Client: My target is the bacterial large ribosomal subunit protein uL24: MAKLKLKSGDSVIVTAGDHKGMEGTVLRVFLEKNKAIVEGVNLVKKHEKPSAANPQGGITEKEAPIHISNLSLKDPKSGEATRVGYKMEGDKKVRFAKKSNQVL

The starting antibody Fv is: VH: QVQLVQSGAEVKKPGSSVKVSCKASGGSFSKSAISWVRQAPGQGLEYLGWIGAKYGTTKYNEKFKGRVTITADKSTSTAYMELSSLRSEDTAVYYCARSLQRWGPNANGFEYWGQGTMVTVSS VL: DVVMTQSPLSLPVTLGQPASISCRSSQSLQDEYGINYLYWFQQRPGQSPRRLIYKASFRDSGVPDRFSGSGSGTDFTLKISRVEAEDVGVYYCMQNFQEPVTFGQGTKLEIK

Modelled complex:
């Protein structure tokens, strides 16, 4: 039984939740929590008070973890969300986009 | 596709100031951070500061404090860098660079770069 | 300021051979999620810098796969698996984890 497993470097689309429709590259996967950091997705505000190390302070944004159930891999050909299958290329198991049959 | 177009070359006298513009097109300006970096002839890259267009946050390299001012005009999608009290060592190519505003006041990836603006300071 | 130290500063390479550039930071560039705020840029002669690698190991769109980044914390490496003539230029590492943003000194890659 194959389950979708995200890897760092994957191109993904947010398919559910508050960030639906956004896209990005997976930067980190947290397997035990079923979460990932996706570049540009789930930005949260961070208020930095003025300090010796950062005397200007300010408001910035940073990616927070998002649950992988909200993510689908992006089909390389169509650019749309795709389901994932597995097949063998030589002696290696690879993921492929079921929508276009492209190796992921 | 973000494109950054900078104003033309400038020749300035010591003690004067220069204001370089950086017009962004493509993508959302309001989600961008615009950074300024310079490169003296034959030298490496030196960071001046940035402005986040969404919140108006500015951060400056303390090396340039009191001499550099970075601003942005959302209505024209243009950022500006003004350097005052010019010295001959300020002779350099000045670049603007764009990134998504992200982690902390330093959330610059410098994803897109302008073509550069040569500023020559000579008497 | 975080000091970024590149090695070597000059890198003559024979066409088709690999090249490796080291970047070391005076402080960790890794956040609480394990993400490294380290970037690699290429500046070809007479051109603006171009980002090659973001977040230590992710290649930008349009960057050839012969370029790769690795490392974490304070030690990072840019590798070119087979140097081509178009790879001539100066390579910079950069960090944006701590203010101010700082660059390495640059590594000039030349063809022997």
């Amino acid at each position: 039984m194959a389950k979708l497993k995200l890897k760092s470097g994957d191109s993904v689309i947010v398919t559910a939740g508050d960030h639906k429709g956004m896209e990005g590259t997976v930067l980190r996967v947290f397997l035990e929590k079923n979460k990932a950091i996706v570049e540009g997705v789930n930005l949260v505000k961070k208020h930095e008070k003025p300090s010796a190390a950062n005397p200007q302070g300010g408001i910035t944004e940073k990616e927070a973890p998002i649950h992988i159930s909200n993510l689908s891999l992006k089909d390389p050909k169509s650019g749309e969300a795709t389901r994932v299958g597995y097949k063998m290329e030589g002696d290696k198991k690879v993921r492929f986009a079921k929508k276009s049959n492209q190796v992921l | 596709q973000v494109q950054l177009v900078q104003s033309g070359a400038e020749v300035k006298k010591p003690g004067s100031s220069v204001k370089v513009s950086c017009k962004a097109s493509g993508g959302s300006f309001s989600k961008s951070a615009i950074s300024w970096v310079r490169q003296a002839p034959g030298q490496g890259l030196e960071y001046l500061g940035w402005i986040g267009a969404k919140y108006g946050t500015t951060k400056y390299n303390e090396k340039f404090k009191g001499r550099v001012t970075i601003t942005a005009d959302k209505s024209t999608s243009t950022a500006y860098m003004e350097l005052s009290s010019l010295r001959s060592e300020d002779t350099a190519v000045y670049y603007c660079a764009r990134s998504l505003q992200r982690w902390g006041p330093n959330a610059n990836g410098f994803e897109y770069w302008g073509q550069g603006t040569m500023v020559t300071v000579s008497s | 300021d975080v000091v970024m130290t590149q090695s070597p500063l000059s890198l003559p390479v024979t066409l088709g051979q690999p090249a490796s550039i080291s970047c070391r930071s005076s402080q960790s560039l890794q956040d609480e999620y394990g993400i490294n705020y380290l970037y690699w840029f290429q500046q070809r002669p007479g051109q603006s810098p171009r980002r090659l690698i973001y977040k230590a190991s992710f290649r930008d769109s349009g960057v050839p796969d012969r370029f790769s980044g690795s490392g974490s914390g304070t030690d990072f490496t840019l590798k070119i698996s087979r140097v081509e003539a178009e790879d001539v230029g100066v390579y910079y590492c950069m960090q944006n984890f701590q203010e101010p943003v700082t660059f390495g000194q640059g590594t000039k890659l030349e063809i022997k």

Where does it sit?

Consultant: Mostly against the target's strands. HC and LC mark the binder's heavy and light chains, bare residue names belong to the target, and numbering is sequential along each chain. The HC loops meet the stretch from I59 to E63, while the LC covers L27, F30 and I37 and pairs acidic residues with K62. All structures and binding changes here are predicted, not measured.

Client: In the first trial, are HC K54→R and LC E32→S likely to harm binding?

Consultant: Yes, likely harmful, so the starting design stays. HC K54 forms a salt bridge with E61, and LC E32 another with K62. The variant cannot be placed reliably on the target, so its contacts offer no explanation, and neither swap can be blamed alone.

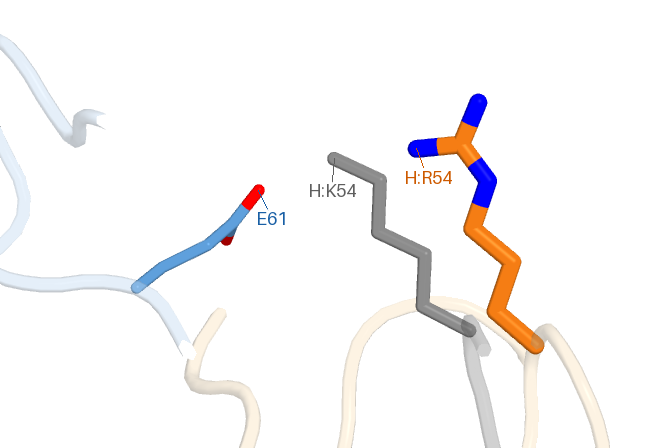
HC K54→R near target E61, overlaid on the earlier pose, with the old side chain gray, the new orange and the target blue. Only one of the repeated predictions is pictured each time, with dashes for its possible hydrogen bonds; the text goes by what most predictions agree on, which may be fewer bonds.

Client: If HC W103→L and HC G109→Q went in, would the complex be more or less stable?

Consultant: More stable, by prediction, making this the best design so far. HC L103 keeps the tryptophan's backbone-to-backbone hydrogen bond with E61, adds further backbone bonding there, and nestles against I59, T60 and E61. HC Q109 only grazes E39, while HC Y55 and HC P105 lose some packing. Leucine may fit this strand better, though the swaps share the credit.

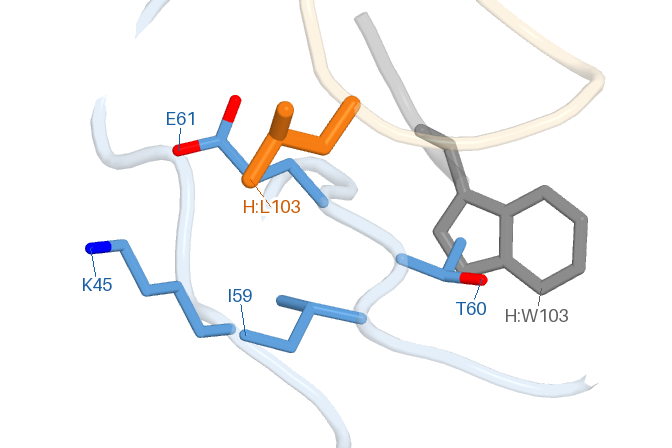
HC W103→L, overlaid on the new pose, with target K45, I59, T60 and E61.

Client: How do HC R102→G and HC N106→R alter recognition of the target?

Consultant: Predicted recognition worsens, so both are dropped. Glycine gives up the salt bridge from HC R102 to E63. HC N106 hydrogen-bonds to the E61 backbone, whereas arginine brings positive charge near K62. Either change could outweigh the contacts gained elsewhere.

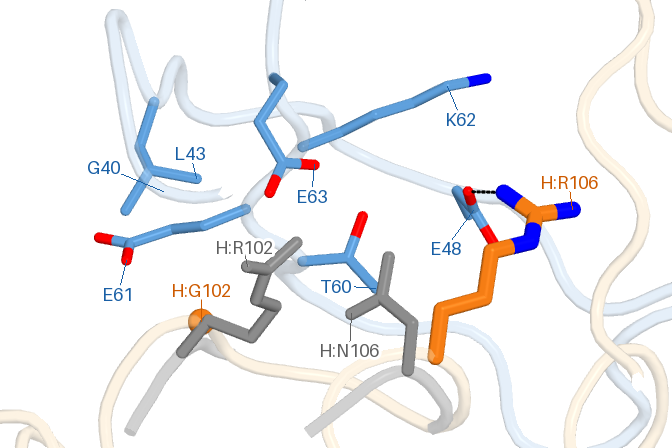
HC R102→G and HC N106→R, with target L43, E61, K62 and E63.

Client: Can you tell me how binding shifts, if at all, with HC L103→T and HC G104→N?

Consultant: It doesn't shift appreciably in the prediction, and neither is kept. Threonine trades leucine's packing and backbone pairing for a side-chain hydrogen bond to E61. HC N104 lies against I59, T60 and E61, where glycine made little contact, perhaps compensating.

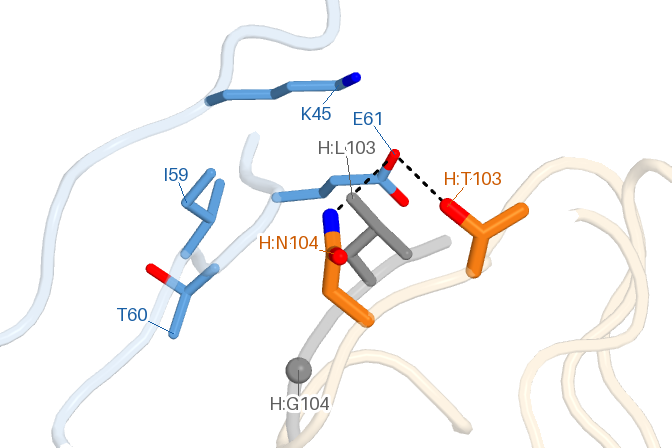
HC L103→T and HC G104→N, with target K45, I59, T60 and E61.

Client: Is LC Y33→F likely to harm binding?

Consultant: Yes, likely harmful, so tyrosine stays. Phenylalanine retains the backbone hydrogen bond to R28 and the packing against F30, I37 and P65, but loses K62. HC L103 also loses a backbone bond to E61. The hydroxyl may help seat the binder.

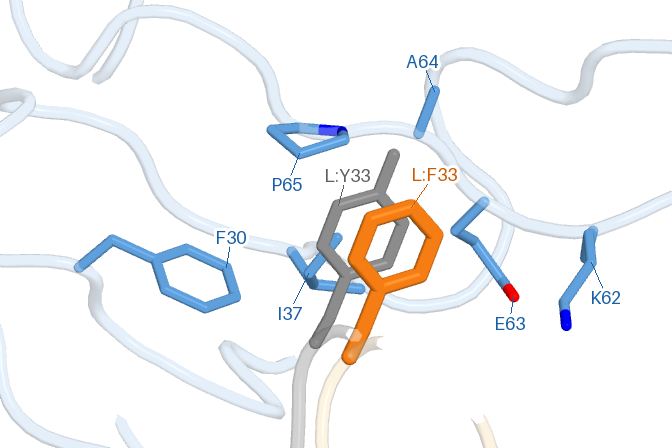
LC Y33→F among target F30, I37, K62 and P65.

Client: With HC R102→W, would the complex be more or less stable?

Consultant: Less stable, as modelled, so arginine stays. Tryptophan still rests on E61 but loses L43 and the E63 salt bridge. The binder moves, and LC Y54 loses its hydrogen bond to T25. Bulk seems a poor substitute for charge here.

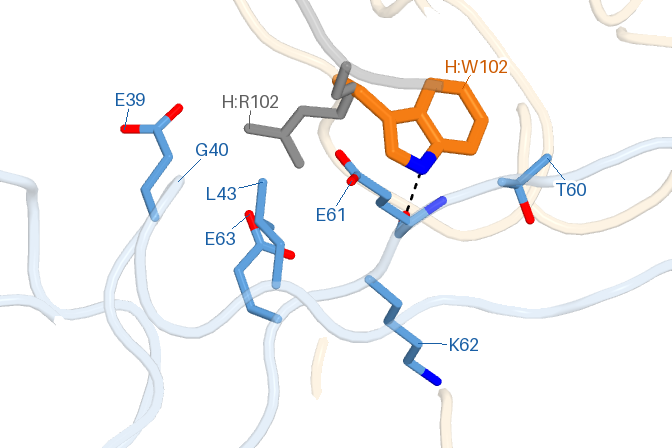
HC R102→W with target L43, E61 and E63.

Client: How do HC Y55→D and LC E32→S alter recognition?

Consultant: Predicted recognition improves, and this becomes the best design so far. Neither residue at HC 55 holds a steady contact, and both LC E32 and LC D31 lose their salt bridges to K62. The contacts don't explain the gain, but those bridges appear dispensable.

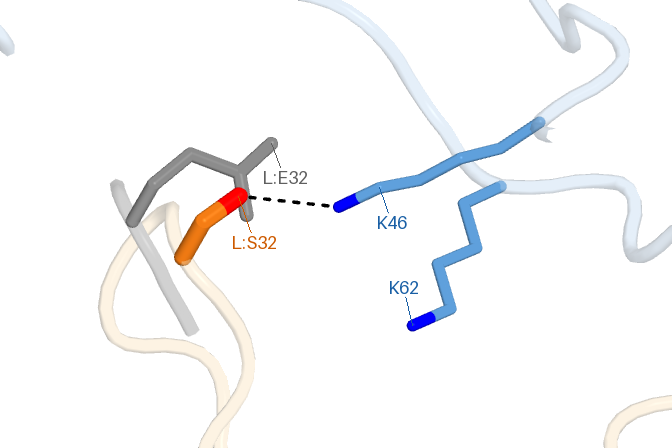
LC E32→S with target K46 and K62.

Client: How does binding shift, if at all, with HC K54→R alone?

Consultant: Predicted binding stays about level, and lysine is retained. In this design neither side chain engages the target steadily, so exchanging one positive residue for another plausibly matters little.

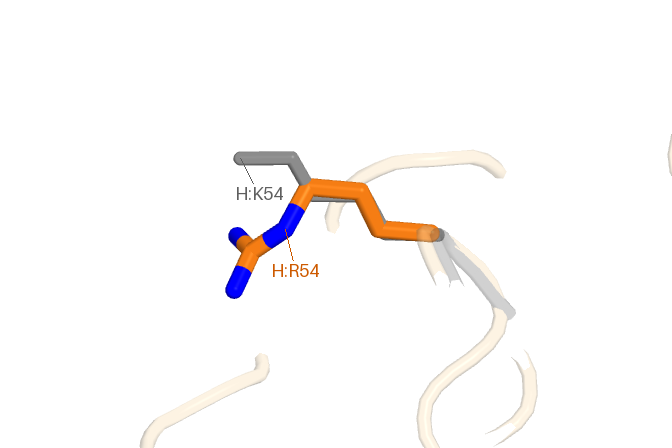
HC K54→R, with no target residue close enough to draw.

Client: Are HC P105→S and HC Q109→A likely to be harmful?

Consultant: Yes, likely harmful, and both are discarded. The originals only brush T60 and E39; serine brushes E61 and alanine has no lasting contact. However, the binder moves, breaking the HC R102 bridge to E63 and pulling HC L103 off K45 and I59, even as the LC regains K62. The originals may support the loop's shape.

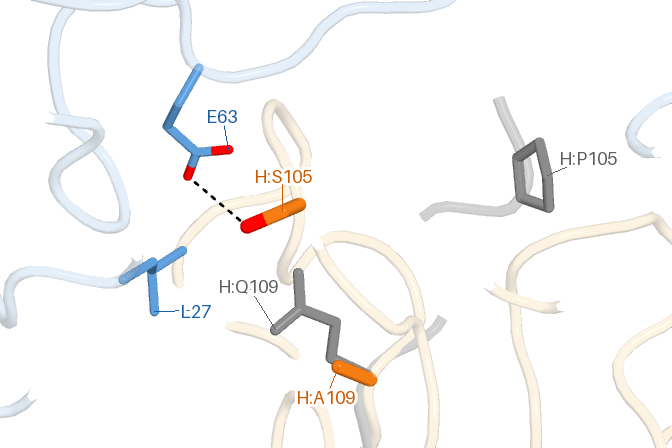
HC P105→S and HC Q109→A, overlaid on the new pose, with target L27 and E63.

Client: Would HC R102→F with HC N106→S make the complex more or less stable?

Consultant: Much less stable, by prediction, so neither carries forward. The E63 salt bridge and the hydrogen bond to the E61 backbone vanish, and neither replacement finds a steady partner. As the binder shifts, HC L103 loses much of its packing. LC K55 picks up E63 and L27, apparently without making up the loss.

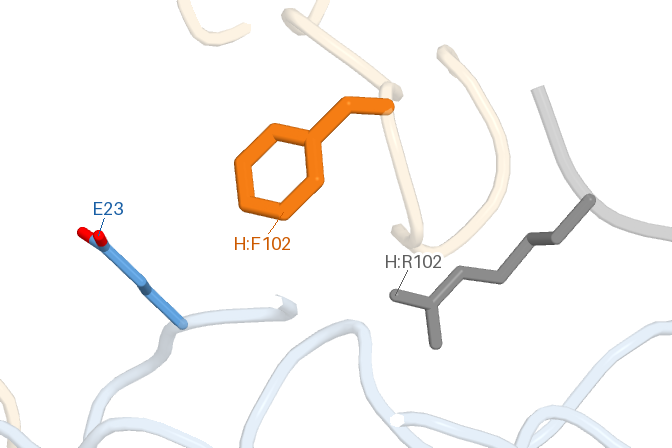
HC R102→F, overlaid on the new pose, with target E23.

Client: How does HC L100→P alter recognition?

Consultant: Recognition is predicted to improve, giving a new best design so far. Neither leucine nor proline holds on to the target, so contacts don't explain it. Proline restricts the backbone and might steady the loop carrying HC R102 and HC L103.

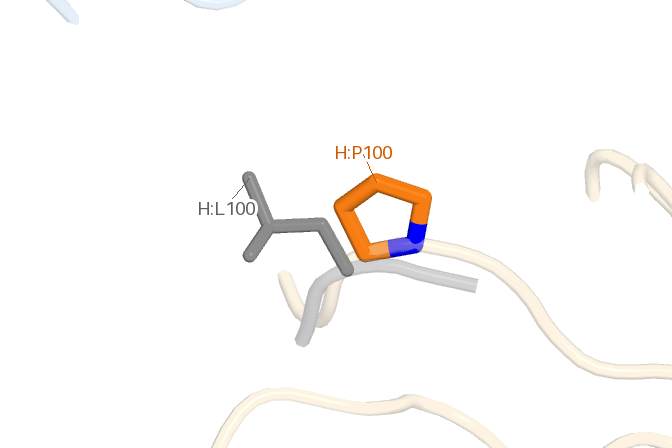
HC L100→P, with no target residue close enough to draw.

Client: Can you tell me how binding shifts with HC P105→L and LC Y54→V?

Consultant: It shifts sharply downward in the prediction, and both are dropped. LC Y54 hydrogen-bonds to T25 and lies against E39; the shorter valine does neither. HC L105 gains a backbone hydrogen bond to T60, which proline only skims. Losing tyrosine is a plausible cause, but this trial doesn't isolate it.

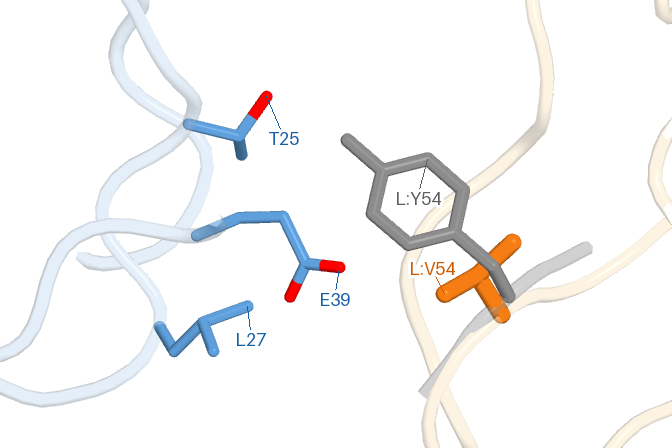
LC Y54→V with target T25, L27 and E39.

Client: Are HC R102→N and LC I35→V likely to harm binding?

Consultant: Yes, likely very harmful, so neither stays. Neutral asparagine loses the E63 bridge and merely grazes M22, G40 and L43. Valine, a carbon smaller than isoleucine, scarcely reaches L27 and I37. HC L103 also loses its hold on E61, so both chains may contribute to the decline.

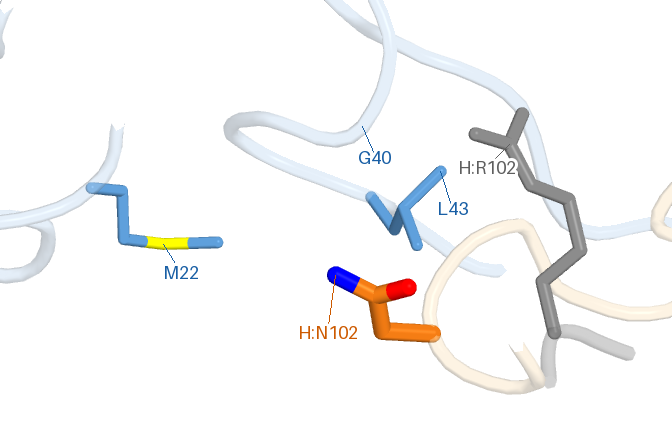
HC R102→N, overlaid on the new pose, with target M22, G40 and L43.

Client: If LC D31→S went in, would the complex be more or less stable?

Consultant: Far less stable, as computed, so aspartate stays. It has only glancing contact with K62, too little to explain this, and the variant's placement is uncertain. Its charge or its influence on loop shape might matter.

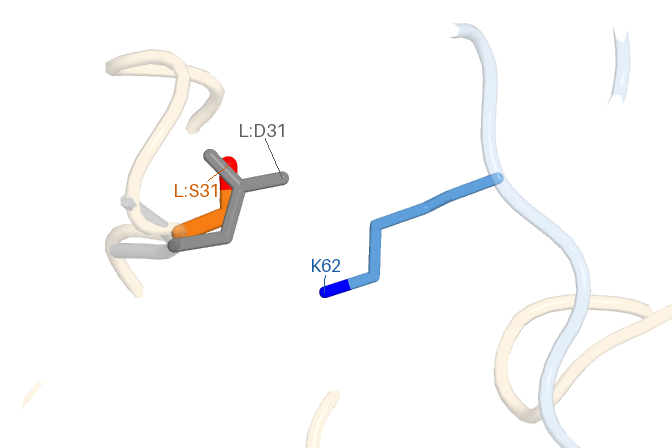
LC D31→S, overlaid on the earlier pose, with target K62.

Client: How do HC L103→R and LC K55→L alter recognition?

Consultant: Predicted recognition worsens greatly, and both are set aside. Arginine keeps the backbone bonds to E61 but replaces leucine's packing with positive charge beside K45. LC K55 trades its E39 salt bridge for leucine against L27. HC N106 also lets go of E61, and LC I35 of I37. Both swaps plausibly spoil the charge match.

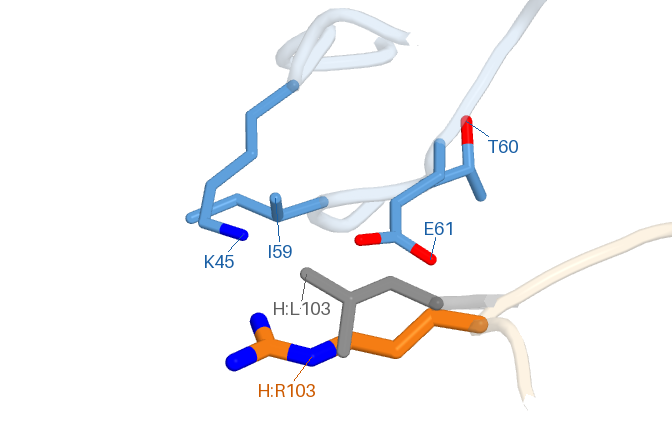
HC L103→R with target K45, I59, T60 and E61.

Client: How does binding shift, if at all, with HC N106→K?

Consultant: Predicted binding shifts far downward, so asparagine stays. Its hydrogen bond to the E61 backbone is lost, and lysine only skims T60, E61 and K62. Arginine and serine also lose that bond, suggesting the short amide has the geometry this spot needs.

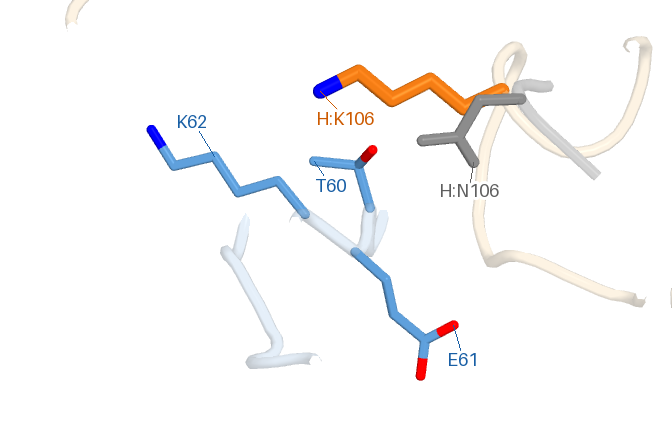
HC N106→K with target T60, E61 and K62.

Client: Which design is best overall?

Consultant: The one carrying HC Y55→D, HC L100→P, HC W103→L, HC G109→Q and LC E32→S. It is predicted to bind far better than the start, with a confidently modelled interface: VH: QVQLVQSGAEVKKPGSSVKVSCKASGGSFSKSAISWVRQAPGQGLEYLGWIGAKDGTTKYNEKFKGRVTITADKSTSTAYMELSSLRSEDTAVYYCARSPQRLGPNANQFEYWGQGTMVTVSS VL: DVVMTQSPLSLPVTLGQPASISCRSSQSLQDSYGINYLYWFQQRPGQSPRRLIYKASFRDSGVPDRFSGSGSGTDFTLKISRVEAEDVGVYYCMQNFQEPVTFGQGTKLEIK

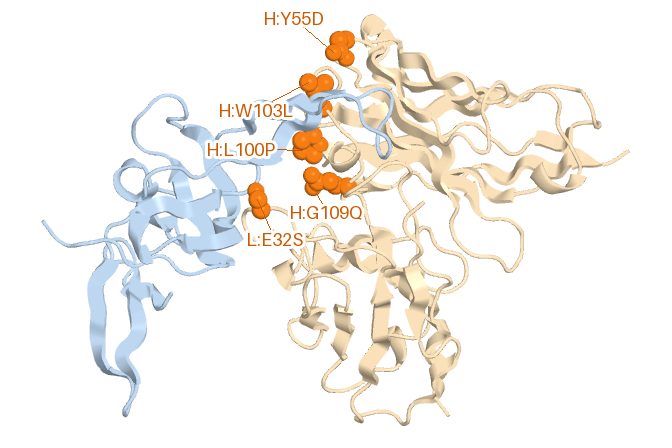
The final complex, with the target pale blue, the binder pale orange and side chains that differ from the start as orange spheres.

Client: What does this target want from a binder?

Consultant: The predictions favor an HC loop lying along the I59 to E63 strand. HC R102 supplies positive charge for E63. HC L103 pairs its backbone with E61 and packs a medium-sized hydrophobic side chain against K45, I59, T60 and E61. HC N106 offers a short amide to the E61 backbone.

On the LC, they favor LC Y33, hydroxyl included, against F30, I37 and P65, and LC I35 filling the space by L27 and I37. LC Y54 bonds to T25, and LC K55 pairs with E39. The evidence for those last three comes from paired swaps. The ring of LC F58 covers S8, G9, T25 and L27, though no trial varies it.

They argue against removing the charge at HC 102, adding positive charge beside K45 or K62, or shrinking the LC packing residues. They also favor keeping HC P100 and LC D31, which appear to matter despite little or no direct contact.